Q: The target is a DUF4375 domain-containing protein from a Chloroflexota bacterium.

Target sequence: MSEQPNQDRVAALLKDALDGDLAHIDELRRASQEQLHLAGQALGGELTFGRMTVLRVLRDWRDGKLTNEQVHWWALLMFVGAFPEEWTPYGWRSHFSSQSIQVDYSDDEDVNDIVFELKDLGDFDDEGRIAAEVDNMIRQLSDS

Starting binder: LEGLSRREKIKVYKEMLAEAKDGYFEAKELAQNSDGEEAEAYEELAEELQDIIDTIIRKMLALR

Co-folded model of the target and the binder:
Amino acid sequence: MSEQPNQDRVAALLKDALDGDLAHIDELRRASQEQLHLAGQALGGELTFGRMTVLRVLRDWRDGKLTNEQVHWWALLMFVGAFPEEWTPYGWRSHFSSQSIQVDYSDDEDVNDIVFELKDLGDFDDEGRIAAEVDNMIRQLSDS
Amino acid sequence: LEGLSRREKIKVYKEMLAEAKDGYFEAKELAQNSDGEEAEAYEELAEELQDIIDTIIRKMLALR
């Protein structure tokens, strides 16, 4: 039985992710690439997020409300506009149909650099370097 | 993209990705509104664009 969310739900979940509310990020991840594409169009096409979005994600992550993997998938969505499937050391991961949404980066390069780091959480952060920086990242974004 | 900073590379890749995505969905739409050899040609184009999209994403994910 498919647990795929309906189209109106996908648009709402995508809006939540852009606002930094990742409570249902695992459900959003079950949406098809076509559903994500249509949801992005329903929200106005080119989508943005900012400093407050990232701060909310970082604070929820620090407080134990989010796993490393949930933050990783959110950061990937912000970075490439899709949930890329498995990548292997032997080559290309499972094929996905297209970039699902277009997400613009902020003019704030600190925000962009933090998202770039967060996309590597989980299997790409063996020594926990990124996870150890969460308080510094929050301070960096809070002090402006 | 030689000589560009990581930040500049990401901006270029995002532009390329958006263009490839637009082409992909246009090709899929044209395939749905066609039949026979024409529909097959548009599906082949969509597959080529999908490979391009995957390549761009792989390059973005490999950035350091």

All structures and binding effects here are computed predictions, not measurements.

What does the binder substitution I57R do in the first round?

A: I57, on helix 2, rests against the target's V80 and F96. With arginine, computed binding goes down sharply, so the parent sequence stays. No reliable bound arrangement emerges, probably because a long, charged side chain suits this hydrophobic patch poorly.

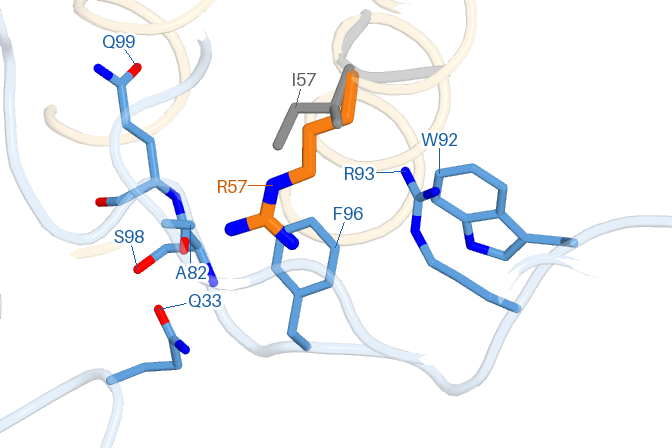
I57R overlaid on the parent's pose, with the old side chain gray, the new one orange and target residues, including W92 and F96, blue. Throughout, dashed lines are the polar contacts of just the one model drawn; a bond that most other predictions lack is treated as absent in the text.

Q: What about K14M/L17H?

A: On helix 1, K14 hydrogen-bonds to the backbone of target M78, F79 and V103 and lies against Y105, while L17 touches target Q99. The pair comes out far behind in the prediction. The binder shifts, with M14 meeting target F79, Y105, N112 and F116, and H17 hydrogen-bonding to Y105. These contacts apparently cannot replace lysine's bonds to backbone carbonyls, though either substitution could contribute.

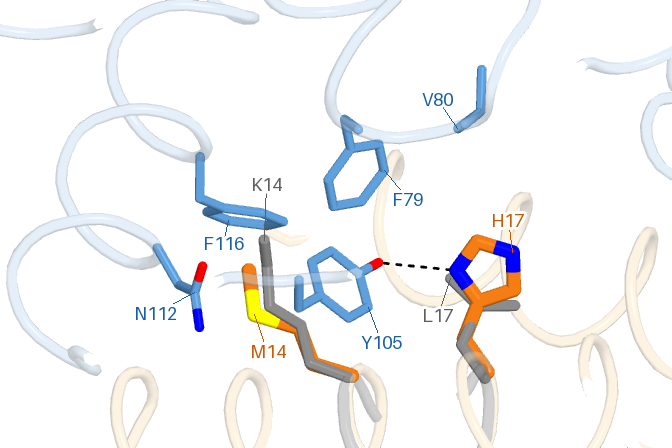
K14M/L17H near target F79, Y105, N112 and F116, with the old binder overlaid on the new pose.

Q: How does R6V fare?

A: R6, early in helix 1, forms a salt bridge with target D113 and leans on F116. Computed binding is essentially unchanged, and the parent sequence stays. Valine keeps only the F116 contact, suggesting the salt bridge is dispensable.

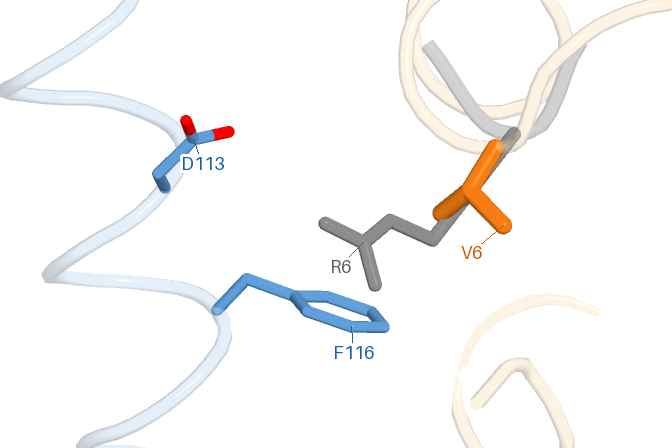
R6V beside target D113 and F116.

Q: And R6K/K21E?

A: Alongside R6, with its D113 and F116 contacts, this changes K21, which touches target Q99 from helix 1. The prediction is about level, so neither is kept. K6 retains F116 without the salt bridge, and E21 only brushes target V80 and the S100 to Q102 stretch.

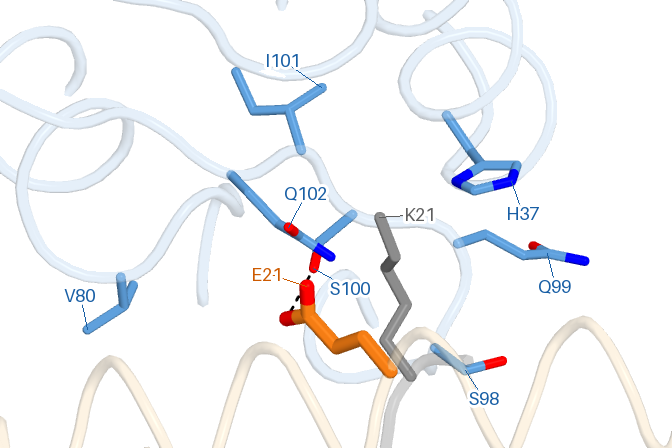
K21E near target Q99, S100, I101 and Q102.

Q: What happens with K14D/L17K?

A: This round replaces the lysine bonded to the target backbone and the leucine against target Q99. It is computed to be strongly unfavorable. D14 scarcely reaches target Y105, and K17 only grazes V80. Aspartate is short and cannot donate lysine's hydrogen bonds, which may explain part of the loss.

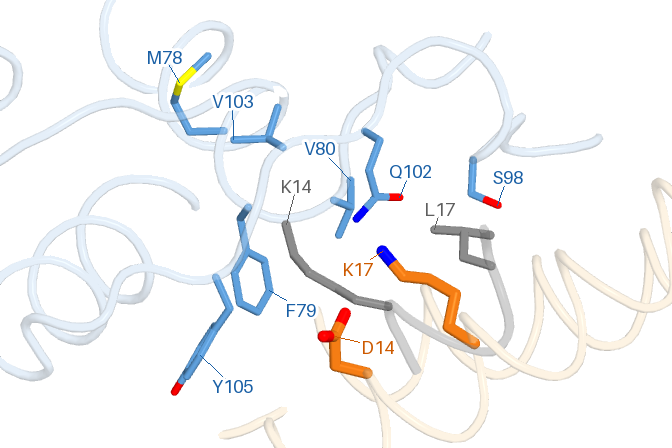
K14D/L17K with target M78, F79, V80, V103 and Y105.

Q: What does R6P do?

A: It removes the arginine contacting target D113 and F116. Computed binding holds about steady, and proline is not adopted. P6 makes no lasting contact, while the backbone of binder L63 gains a hydrogen bond to target K119. Position 6 seems to contribute little.

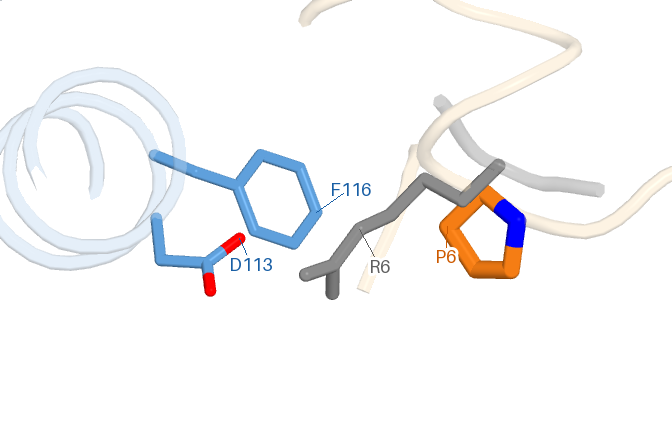
R6P beside target D113 and F116.

Q: How about K14L/Y24G?

A: K14 bonds to the target backbone, and Y24, farther along helix 1, rests on target S98. The pair is expected to hurt badly, and the binder cannot be placed with confidence. Leucine's side chain offers no hydrogen bonds and glycine may loosen the helix, but this round cannot separate the two.

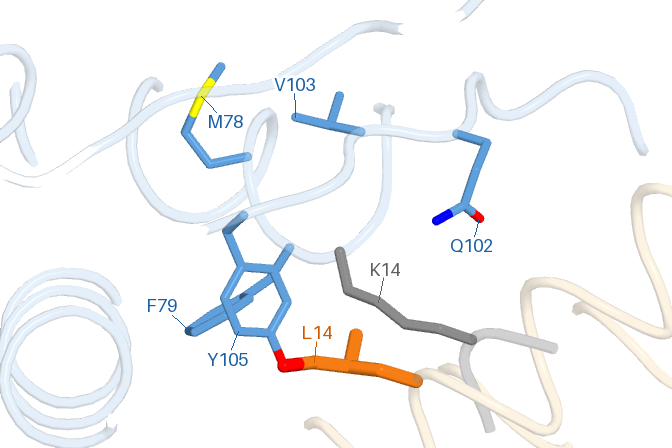
K14L among target M78, F79, V103 and Y105.

Q: And Y24H?

A: This swaps the ring lying on target S98 for a smaller one. The result is roughly neutral in the prediction, so tyrosine stays. Histidine keeps that contact and adds a hydrogen bond to S98, while binder F25 loses target H37, perhaps offsetting the gain.

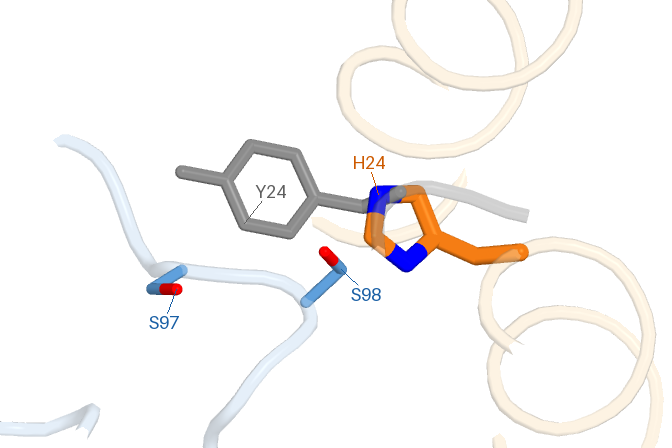
Y24H beside target S97 and S98.

Q: What comes of F25D?

A: F25, on helix 1, sits against target H37 and S98. Computed binding hardly moves, and the parent sequence is retained. Aspartate only skims H37, but binder I53 and I57 pick up target S97, which may compensate.

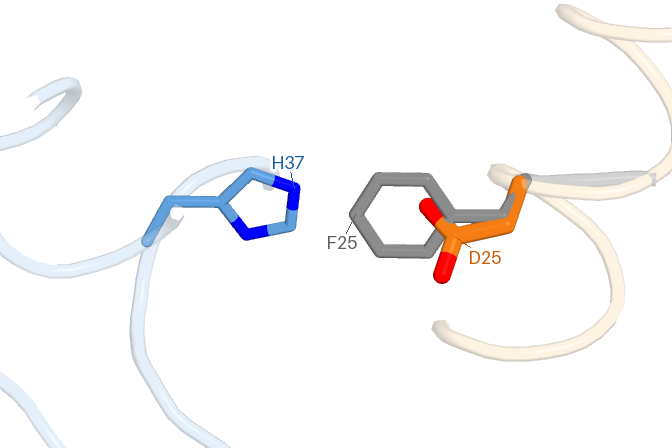
F25D near target H37, with the old binder overlaid on the new pose.

Q: What about F25L/L61N?

A: F25 contacts target H37 and S98, while L61, on helix 2, meets target F79 and K119. Computed binding goes down steeply, and no dependable pose is found. Since position 25 tolerates even aspartate, the likelier cause is polar asparagine at a hydrophobic contact, although L61N is not tried alone.

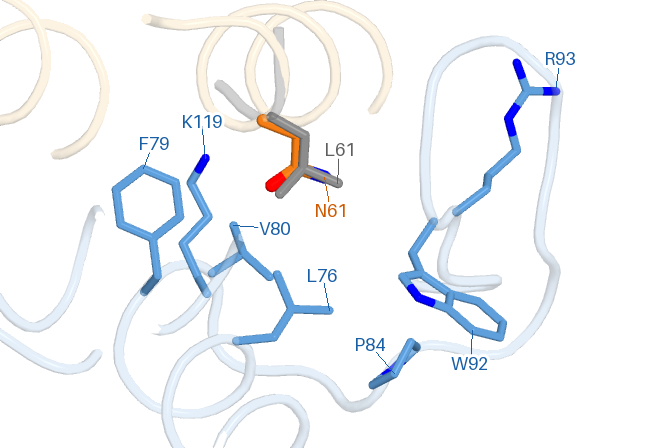
L61N with target F79, V80, W92 and K119.

Q: How does M60I fare?

A: M60, on helix 2, nestles against target F79 and V80. Isoleucine comes out behind in the prediction. It touches the same residues, but binder L61 loses F79 and binder R6 loses its salt bridge, while R7 gains one with target D110. The branched side chain may fit less easily than flexible methionine.

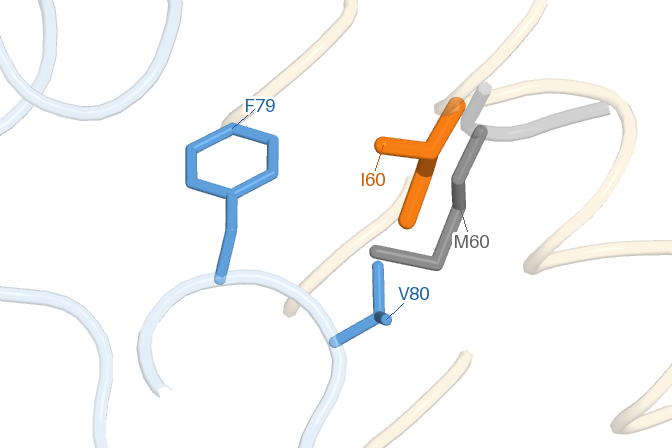
M60I against target F79 and V80.

Q: And D22S/F25Y?

A: D22, on helix 1, has no stable target contact, and F25 lies against target H37 and S98. The pair is computed to be favorable and becomes the parent sequence. Y25 keeps its ring against H37 and hydrogen-bonds to both H37 and the S98 backbone, while binder L61 gains target V80. The added hydroxyl plausibly helps, but S22, though also without steady contact, may share the credit.

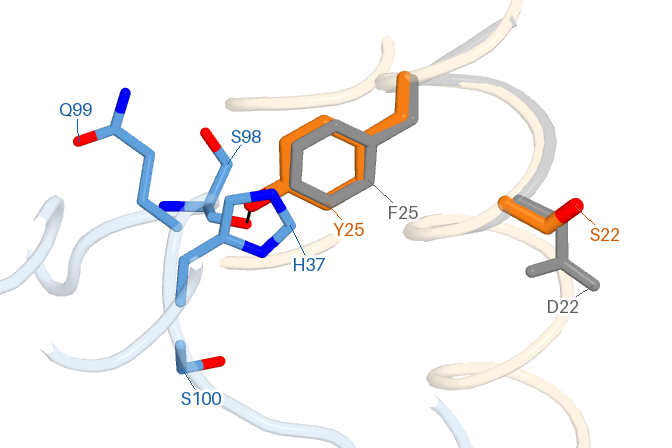
D22S/F25Y with target H37 and S98, the old binder overlaid on the new pose.

Q: What does K14L/L17V do to this parent sequence?

A: K14 still bonds to the target backbone, whereas L17 now only grazes target V80 and Q102. The variant falls far behind in the prediction, with no trustworthy placement. Losing lysine's hydrogen bonds is again the likely reason.

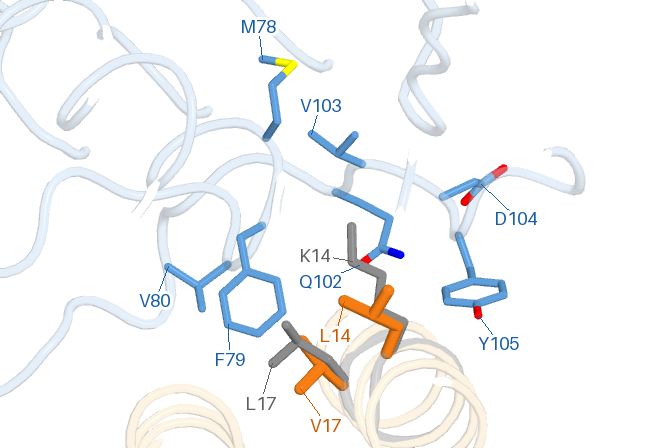
K14L/L17V overlaid on the parent's pose, near target M78, F79, V103 and Y105.

Q: What happens with R7H/L61Y?

A: R7, on helix 1, forms salt bridges with target E109 and D113 and a backbone hydrogen bond to Y105. L61 touches target F79, V80 and P84. Together the substitutions are expected to hurt greatly. H7 contacts target E109 and hydrogen-bonds to N112, without salt bridges. Y61 meets target L76, W87, W92 and K119 and hydrogen-bonds to D123. Lost charge pairing, a bulky ring leaving leucine's site, or both could be responsible.

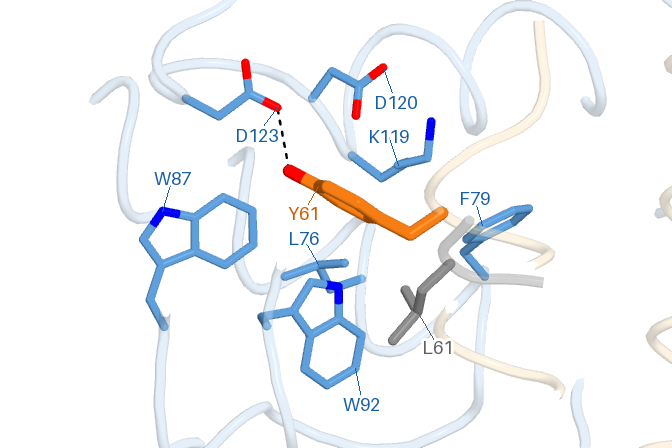
L61Y among target L76, W87, W92, K119 and D123.

Q: And K14L by itself?

A: Only the lysine bonded to the backbone of target M78, F79 and V103 changes. Computed binding goes far down. Leucine still touches target Y105 but makes none of those bonds, which supports their importance in the earlier paired rounds.

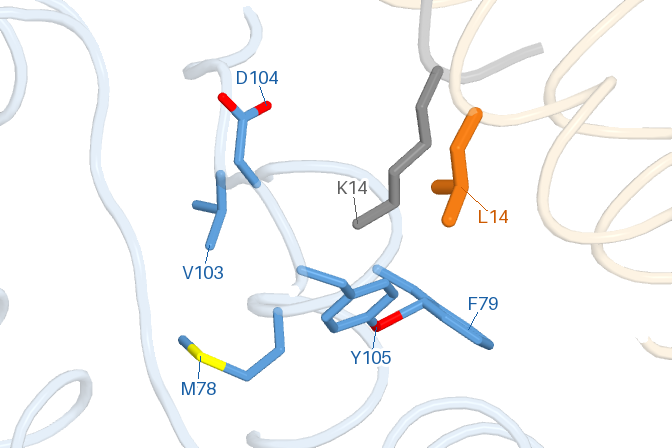
K14L with target M78, F79, V103 and Y105.

Q: How about K21S?

A: In this parent sequence, K21 hydrogen-bonds to target S100 and the I101 backbone. Serine comes out ahead in the prediction and is kept. It only brushes target Q99 and Q102. Elsewhere, binder R7, L17 and Q50 gain contacts with target N112, Q99 and S97, respectively, while others disappear, including binder Y25's hydrogen bond to H37. A smaller residue may let the helix settle differently, but the contacts do not clearly explain the gain.

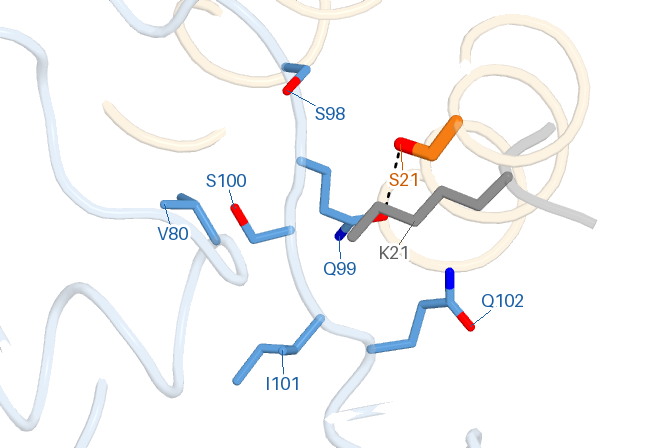
K21S near target Q99, S100, I101 and Q102.

Q: Which design is best overall?

A: The one carrying K21S/D22S/F25Y comes out far ahead of the start in the prediction, with a confidently modelled interface.

Final binder: LEGLSRREKIKVYKEMLAEASSGYYEAKELAQNSDGEEAEAYEELAEELQDIIDTIIRKMLALR

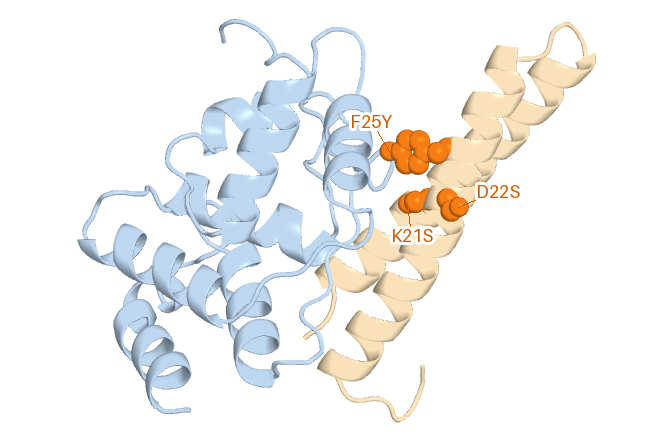
The final complex, with the target pale blue, the binder pale orange and the K21S/D22S/F25Y side chains as orange spheres.

Q: What does this target want from a binder?

A: The predictions most clearly favor lysine at binder position 14, bonding to the backbone of target M78, F79 and V103. They also favor hydrophobic I57, M60 and L61 against the target's F79, V80 and F96 patch. R7 near the acidic target helix looks worth keeping, though it is changed only in a pair. Beside the target loop around S98, they prefer a small serine at 21 and tyrosine at 25, the latter together with S22. Position 6 is permissive, and 24 accepts histidine.

The predictions argue against replacing K14, putting arginine at 57 or isoleucine at 60 and, less certainly, placing a polar or bulky aromatic side chain at 61.